Antibody variants against an HTH cro/C1-type domain-containing protein

The site on this HTH cro/C1-type domain-containing protein posed a problem of mixed chemistry. Its helices and loops placed basic, polar and nonpolar side chains close together, so an antibody Fv had to cover greasy surface while accommodating groups that are costly to remove from water.

Target sequence: MSERLANSLKDERARLNLTQADLATLVGVSRKTINTVENEVFVPSALLALKLAAALGKPVEAVFRVEYG

Starting design: VH: QVQLVQSGAEVKKPGASVKVSCKASGYTSKYYFMHWVRQAPGQGLEWIGYIYSVDGDTYYNQKFKNRVTMTRDTSTSTAYMELSRLRSEDTAVYYCAREEVDPYELFYKEIIWGQGTTLTVSS VL: DIQMTQSPSSLSASVGDRVTITCKASQSVSTILGSFLNWYQQKPGKAPKLLIYAASSLASGVPSRFSGSGSGTDFTLTISPVQAEDFATYYCQQHLEDPMTFGAGTKLELK

This is the structural model for those sequences.
């Protein structure tokens, strides 16, 4: 895939000492969902992406970015 | 269409181990969760755990922690569940169930189940 | 762990009837992103089959006589009209929180 939605979820949740399960609870999804986003397999909706960024105390563009190539 | 074929029935004594295989055939994605679920005779369904294909991450129901190991071999499209220190209470049909990860949907409309593997644990 | 309570444990019906099965979670399995609640059908000697996902969405190939409803902690599976092939055991399952848990099942029998 030439475009992908890269993310800093793992690093940002580690900064806050949050597990995948903790982050999942904060945003209202399963732990499995968090893992699929972190691995860049599942592309979250705008709603979920904004909720993840808010839970991490960051603007969405600090957590997610489009990468080419 | 994806089909899951599990290994055959097993008869074991208490204290032994069993390893059940679950092979996927047909068109498959590389991105899935393989669940294992068991059903004791005349009873309901009990979730054992899952393995994530991408990174091999596992989550085991605490009831089985320290006795269960789940692995997968992506080159053969086969998942495995090993249960050790068997007891008579482990007598059940063991199912594998595959969730293929959808890149754009939060909820998946298909879950494919294997045919089940009967395990009998008796002295 | 989230406990799932199904009722009734069994019921009898005739072909053509409308039947309703309920499932109650010990805590909410719904969030703003949806309901993490599945329904399965299992016939004797066979693996379970997914009927309903996200509380109300029909799985692939499932006829429209099956419907699901509810949110939060209270969910309902409805079969109308019941057909001969629908006599089976039905399970609800939550997958919001690990460990995933099933209800004890509801056996639908021919009257």
């Amino acid at each position: 895939m030439s475009e992908r939605l890269a993310n800093s979820l793992k690093d940002e949740r580690a900064r806050l000492n949050l597990t995948q399960a903790d982050l999942a609870t904060l945003v209202g999804v399963s732990r499995k969902t968090i893992n699929t986003v972190e691995n860049e397999v599942f592309v979250p909706s705008a709603l979920l992406a904004l909720k993840l960024a808010a839970a991490l105390g960051k603007p969405v563009e600090a957590v997610f970015r489009v990468e080419y190539g | 269409q994806v089909q899951l074929v599990q290994s055959g029935a097993e008869v074991k004594k208490p204290g032994a181990s069993v390893k059940v295989s679950c092979k996927a055939s047909g068109y498959t994605s590389k991105y899935y969760f393989m669940h294992w679920v068991r059903q004791a005779p005349g009873q309901g369904l009990e979730w054992i755990g899952y393995i994530y294909s991408v990174d091999g991450d596992t989550y085991y129901n605490q009831k089985f922690k320290n006795r269960v190991t789940m692995t997968r071999d992506t080159s053969t499209s086969t998942a495995y569940m090993e249960l050790s220190r068997l007891r008579s209470e482990d007598t059940a049909v063991y199912y594998c169930a595959r969730e293929e990860v959808d890149p754009y949907e939060l909820f998946y409309k298909e879950i494919i189940w294997g045919q089940g593997t009967t395990l009998t644990v008796s002295s | 762990d989230i406990q799932m309570t199904q009722s009734p444990s069994s019921l009898s019906a005739s072909v053509g009837d409308r039947v309703t099965i309920t499932c109650k979670a010990s805590q909410s399995v719904s969030t703003i992103l949806g309901s993490f609640l599945n329904w399965y059908q299992q016939k004797p000697g066979k693996a379970p089959k997914l009927l309903i996902y996200a509380a109300s969405s029909l799985a692939s190939g499932v006829p429209s006589r099956f419907s699901g409803s509810g949110s939060g902690t209270d969910f309902t599976l409805t079969i109308s009209p019941v057909q001969a092939e629908d006599f089976a055991t039905y399970y609800c399952q939550q997958h919001l929180e690990d460990p995933m848990t099933f209800g004890a099942g509801t056996k639908l029998e021919l009257k």

All structures and outcomes were computed rather than measured, with each change in binding reflecting how a structure predictor rated that variant's interface. Numbering runs sequentially along each chain. Antibody residues are labelled heavy-chain or light-chain, and all others belong to the target.

The first design put glutamate in place of light-chain Met100, a CDR-L3 residue that only grazed the target's Lys32. Predicted affinity rose over that of the starting design. The glutamate formed a salt bridge with Lys32, which probably benefited from a second acidic partner alongside heavy-chain Glu99. This became the working design.

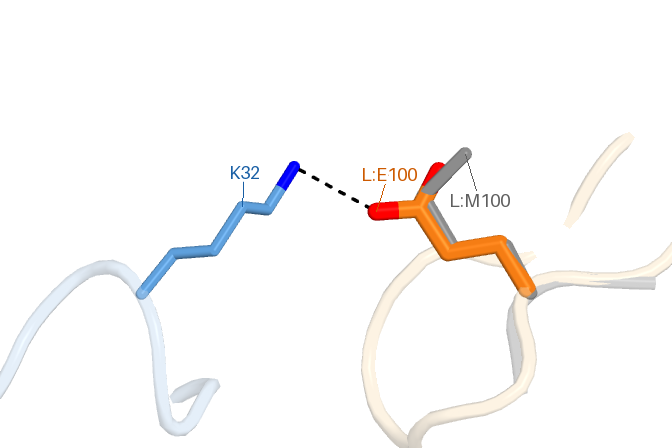
Glutamate in place of light-chain Met100 near target Lys32, with the old side chain gray, the new one orange and the target blue. Here and below, any dashes link polar atoms that lie close in one sampled model; a bond that most other predictions lack is treated as absent in the text.

Two mutations came next: phenylalanine in place of heavy-chain Tyr52, which lay against Asn35 and Thr36 from CDR-H2, and valine in place of light-chain Ile32, which met Lys51 from CDR-L1. The pair was predicted to be advantageous and was carried forward. Both residues kept those contacts, the phenylalanine also reached Asn39, and heavy-chain Asp55 gained a hydrogen bond to Asn39. Removing the hydroxyl may have let the loop settle closer, although neither mutation was tested alone.

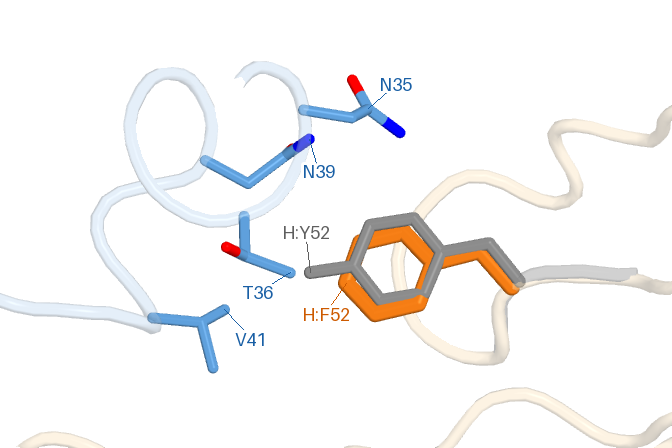
Phenylalanine in place of heavy-chain Tyr52, with target Asn35, Thr36, Asn39 and Val41.

Aspartate in place of heavy-chain Glu99 in CDR-H3 was combined with glutamate in place of light-chain Asp98 in CDR-L3. The original acids formed salt bridges with Lys32 and Arg31, respectively. The result was a predicted loss, and the working design stood. Both bridges survived, but light-chain Leu33 lost contact with Val29. Since the charges were unchanged, the altered reach of one or both acids may have shifted the fit.

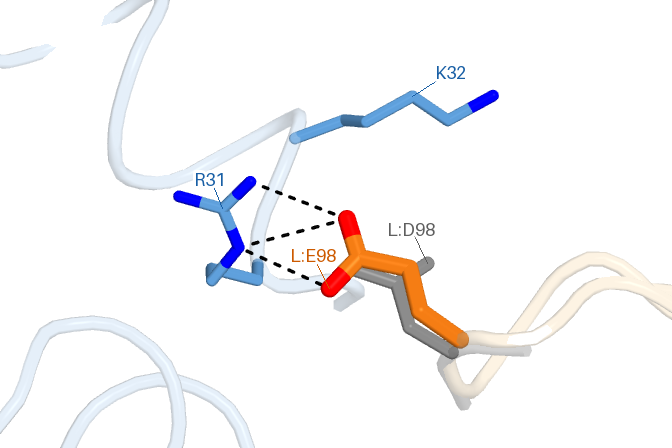
Glutamate in place of light-chain Asp98, with target Arg31 and Lys32.

Histidine was then tried in place of light-chain Leu96, which rested on Val29 from CDR-L3. Predicted affinity fell sharply, and the leucine was retained. The histidine only brushed Val29 and Ser30, while light-chain Val32 came away from Lys51 and light-chain Leu33 from Val29. A rigid, polar ring probably fitted this space poorly and disturbed the neighbouring loop.

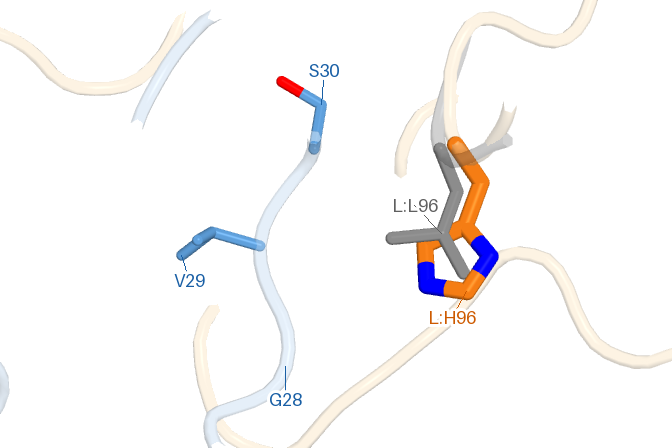
Histidine in place of light-chain Leu96, with target Gly28, Val29 and Ser30.

Another design carried serine in place of heavy-chain Leu106, the CDR-H3 residue covering Thr33 and Phe42. It brought a large predicted loss and was set aside. Serine no longer reached Thr33 and scarcely met Phe42, suggesting that a small polar group could not replace the nonpolar surface that leucine buried there.

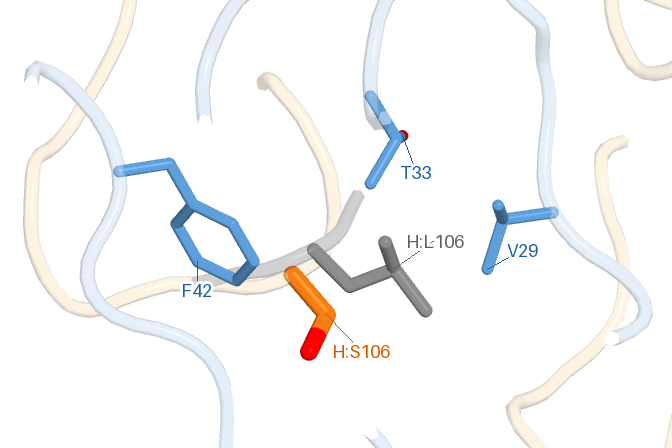
Serine in place of heavy-chain Leu106, with target Val29, Thr33 and Phe42.

Serine in place of heavy-chain Tyr108, which hydrogen-bonded to Lys32 from CDR-H3, came with phenylalanine in place of light-chain Leu33, which touched Val29 and Leu47 from CDR-L1. Together they gave a predicted gain, and both entered the working design. The serine made no lasting contact, but the phenylalanine spanned Val29, Leu47, Leu48 and Lys51, and light-chain Val32 picked up Leu47. Fuller coverage of this largely nonpolar patch was a plausible reason, though the two mutations were never separated.

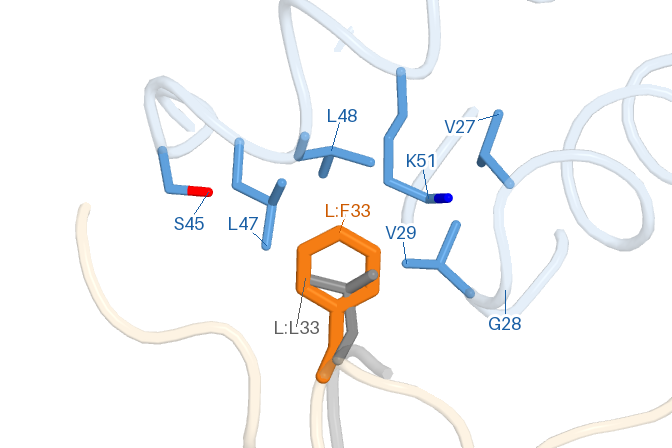
Phenylalanine in place of light-chain Leu33, with target Val29, Leu47, Leu48 and Lys51.

The next design had arginine in place of light-chain Phe33, on that same patch, and aspartate in place of light-chain Leu96, on Val29. This was predicted to be severely damaging, and neither was kept. The arginine hydrogen-bonded to the Val27 backbone and touched Gly28 and Leu48, while the aspartate only skimmed Ser30. Both positions lost Val29, and light-chain Val32 lost Leu47 and Lys51. Charged groups probably made poor substitutes for the nonpolar cover, with the share of each unknown.

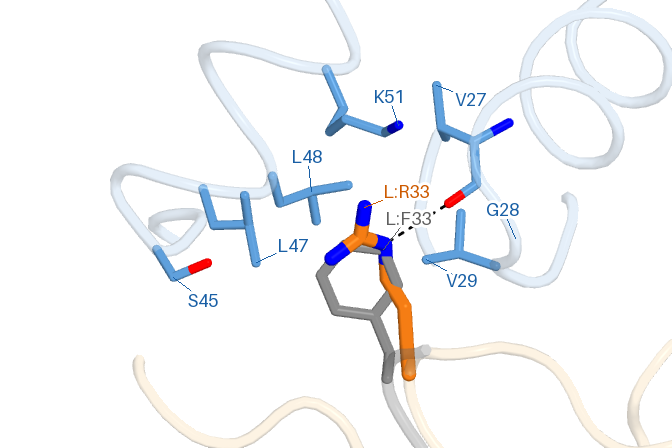
Arginine in place of light-chain Phe33, with target Val27, Gly28, Val29, Leu47, Leu48 and Lys51.

Asparagine was put in place of heavy-chain Glu105, a CDR-H3 residue in marginal contact with Phe42. Predicted affinity held about level, leaving the working design as it was. The asparagine was equally peripheral, so the charge here seemed to contribute little.

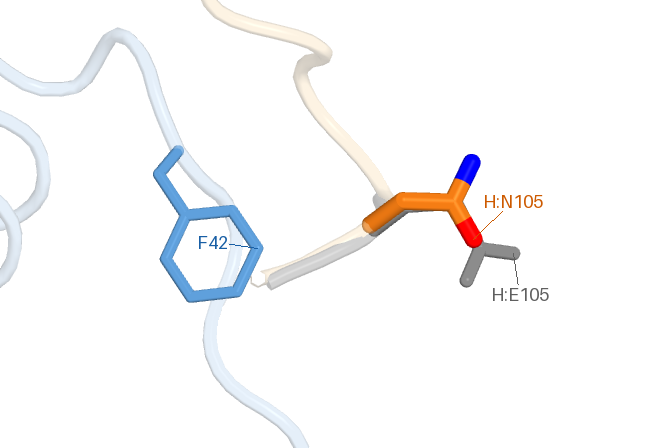
Asparagine in place of heavy-chain Glu105, with target Phe42.

Aspartate in place of heavy-chain Glu105, at the edge of Phe42, was paired with lysine in place of light-chain Glu97, a CDR-L3 residue without a consistent target partner. The pair was predicted to be tolerated but was not adopted. The aspartate still grazed Phe42, the lysine hydrogen-bonded to Thr25, and heavy-chain Leu106 lost its packing against Thr33 and Phe42. The contacts did not readily explain why this carried no net cost.

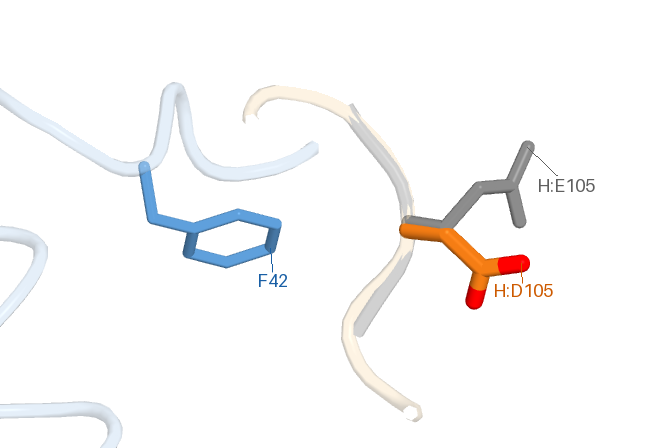
Aspartate in place of heavy-chain Glu105, with target Phe42.

Also in CDR-H3, aspartate was tried in place of heavy-chain Tyr104, which leaned on Val43. There was no clear predicted gain or loss, and the tyrosine stayed. The aspartate gave up Val43 and barely reached Phe42, implying that the ring's contact was dispensable.

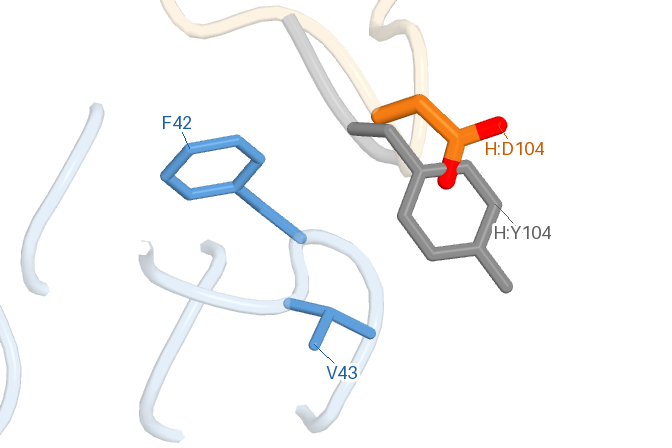
Aspartate in place of heavy-chain Tyr104, with target Phe42 and Val43.

Asparagine in place of heavy-chain Glu105, beside Phe42, returned with isoleucine in place of light-chain Val32, which touched Leu47 and Lys51. Predicted affinity was essentially unchanged, and neither was taken up. Both positions kept their partners, although heavy-chain Asp55 lost packing against Asn39 and heavy-chain Leu106 against Thr33. Either branched side chain appeared to suit light-chain position 32.

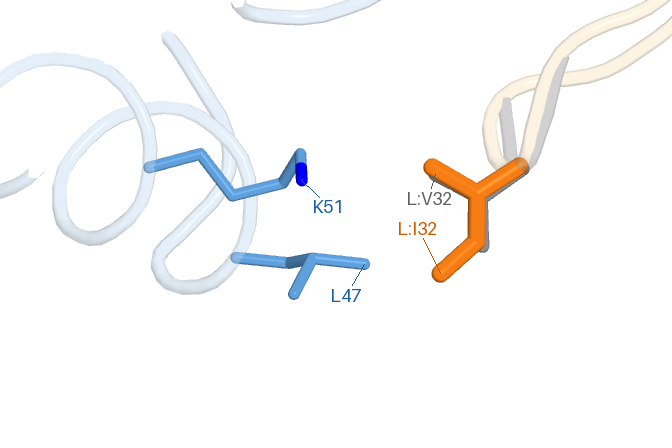
Isoleucine in place of light-chain Val32, with target Leu47 and Lys51.

Lysine in place of heavy-chain Tyr50, which hydrogen-bonded to Arg31 and lay along Lys32 from CDR-H2, accompanied tyrosine in place of light-chain Phe36, which met Val29 from CDR-L1. Predicted affinity fell steeply, and both were dropped. The new tyrosine kept Val29 and bonded to the Gly28 backbone, but the lysine sat near the like charge of Lys32. Among several surrounding shifts, light-chain Asp98 lost its salt bridge to Arg31. Repulsion may have unsettled the charge pairing, though the added hydroxyl could also have been responsible.

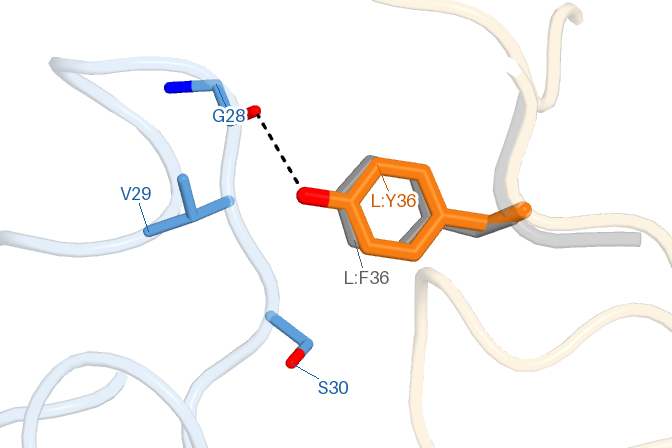
Tyrosine in place of light-chain Phe36, with target Gly28, Val29 and Ser30.

Alanine in place of heavy-chain Glu105, at the fringe of Phe42, was tried with glutamine in place of light-chain Leu96, on Val29. The combination was predicted to be tolerated, without displacing the working design. Alanine remained peripheral, glutamine hydrogen-bonded to the Val29 backbone, and light-chain Val32 lost Lys51. The flexible, neutral amide may have offset the lost packing with a bond that neither histidine nor aspartate had made.

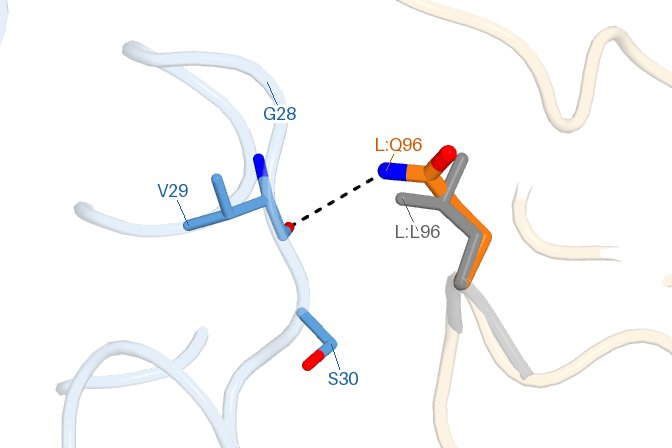
Glutamine in place of light-chain Leu96, with target Gly28, Val29 and Ser30.

Within CDR-L1, serine went in place of light-chain Thr31, which hydrogen-bonded to the Gly28 backbone, and tyrosine in place of light-chain Phe33, which covered Val29, Leu47, Leu48 and Lys51. Predicted affinity hardly moved, so the working design stood. Those contacts persisted and the tyrosine added Gly28, while light-chain Val32 lost Lys51 and heavy-chain Asp55 its packing against Asn39. Keeping a small hydroxyl residue and an aromatic ring apparently sufficed.

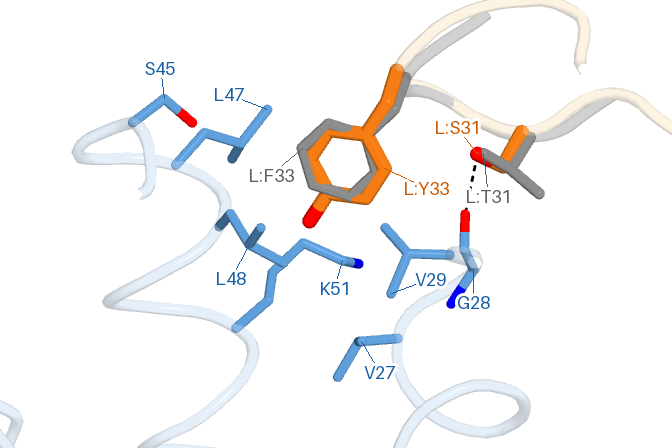
Tyrosine in place of light-chain Phe33 and serine in place of light-chain Thr31, with target Gly28, Val29, Leu47, Leu48 and Lys51.

Proline in place of heavy-chain Leu106, on Thr33 and Phe42, was joined by serine in place of light-chain Phe36, on Val29. This design was predicted to be damaging and was discarded. Proline retained only Phe42, and serine had no stable contact. CDR-L1 also rearranged, with the hydrogen bond to Gly28 passing from light-chain Thr31 to the backbone of light-chain Val32. Reduced nonpolar coverage at either mutated position could have accounted for the result.

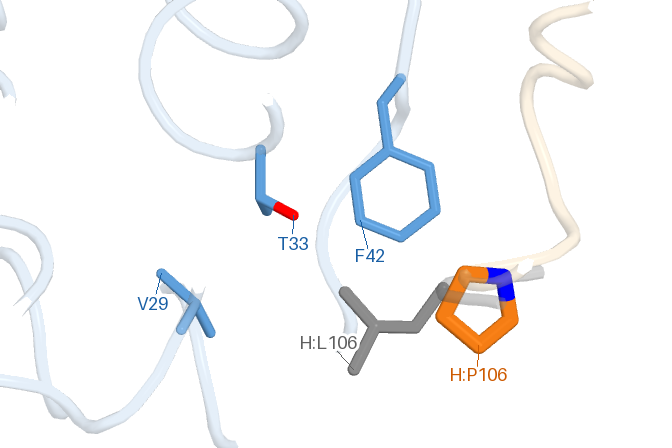
Proline in place of heavy-chain Leu106, with target Val29, Thr33 and Phe42.

Arginine in place of heavy-chain Tyr50, the partner of Arg31 and Lys32, came with phenylalanine in place of heavy-chain Tyr104, on Val43. The predicted effect was neutral, and neither was carried forward. Phenylalanine kept Val43, and arginine lay along Lys32 with its charge close to Arg31. Positive charge at heavy-chain position 50 therefore seemed insufficient by itself to explain the earlier result with lysine.

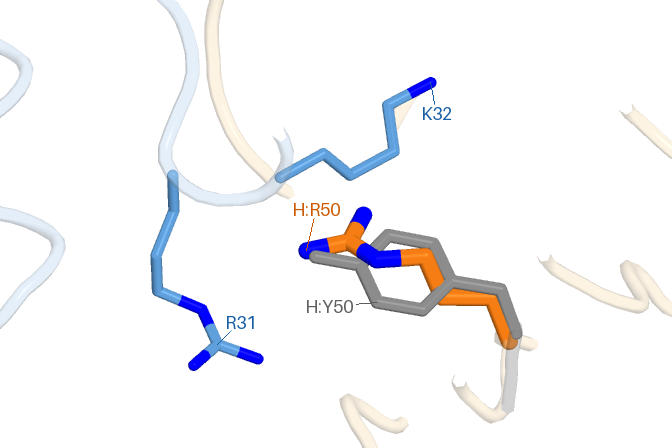
Arginine in place of heavy-chain Tyr50, with target Arg31 and Lys32.

Arginine in place of heavy-chain Asp55, which hydrogen-bonded to Asn35 and Asn39 from CDR-H2, was combined with valine in place of heavy-chain Leu106, on Thr33 and Phe42. Predicted affinity fell, and the pair was not kept. Arginine lost both hydrogen bonds, valine reached only Phe42, and heavy-chain Asp57 lost its salt bridge to Arg31. New packing elsewhere apparently did not compensate, and either mutation could have contributed.

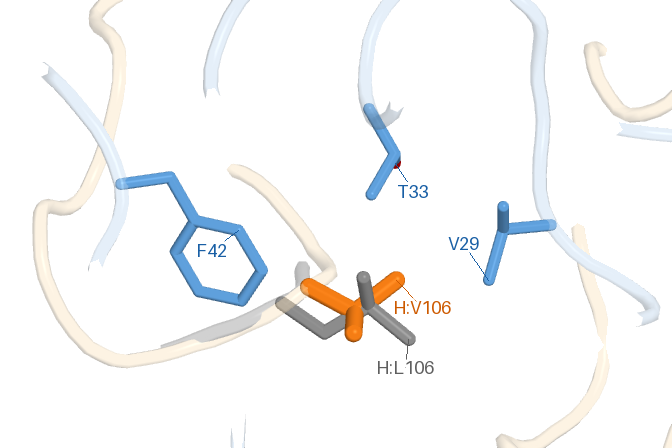
Valine in place of heavy-chain Leu106, with target Val29, Thr33 and Phe42.

The best design overall carried heavy-chain Phe52 and Ser108 together with light-chain Val32, Phe33 and Glu100. Its interface was modelled with confidence and represented a large predicted gain over the start.

Final design: VH: QVQLVQSGAEVKKPGASVKVSCKASGYTSKYYFMHWVRQAPGQGLEWIGYIFSVDGDTYYNQKFKNRVTMTRDTSTSTAYMELSRLRSEDTAVYYCAREEVDPYELFSKEIIWGQGTTLTVSS VL: DIQMTQSPSSLSASVGDRVTITCKASQSVSTVFGSFLNWYQQKPGKAPKLLIYAASSLASGVPSRFSGSGSGTDFTLTISPVQAEDFATYYCQQHLEDPETFGAGTKLELK

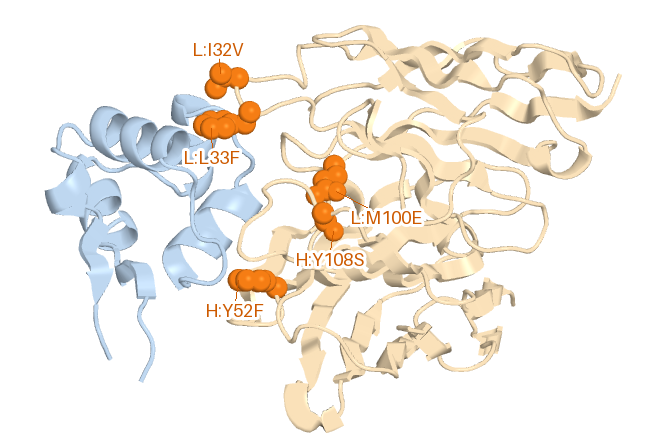
The whole final complex, with the target pale blue, the binder pale orange and the side chains that differ from the start as orange spheres.

The predictions favoured acids around the target's basic pair: heavy-chain Asp57 and light-chain Asp98 for Arg31, and heavy-chain Glu99 and light-chain Glu100 for Lys32, with heavy-chain Tyr50 touching both. The patch of Val29, Leu47 and Leu48 was best served by an aromatic ring at light-chain position 33, supported by light-chain Phe36, valine or isoleucine at light-chain position 32, and leucine or glutamine at light-chain position 96. Thr33 and Phe42 favoured the nonpolar bulk of heavy-chain Leu106, while Asn35 and Asn39 were met by the ring of heavy-chain Phe52 and hydrogen bonds from heavy-chain Asp55. Heavy-chain positions 104 and 105 accepted varied chemistry.

The clearest predicted liabilities were serine at heavy-chain position 106 and histidine at light-chain position 96. With less certainty, because the mutations came in pairs, the predictions also argued against charged residues over the Val29 patch, altered lengths of the bridging acids, reversed charge at heavy-chain position 55, smaller side chains at heavy-chain position 106 or light-chain position 36, and heavy-chain Lys50 combined with light-chain Tyr36.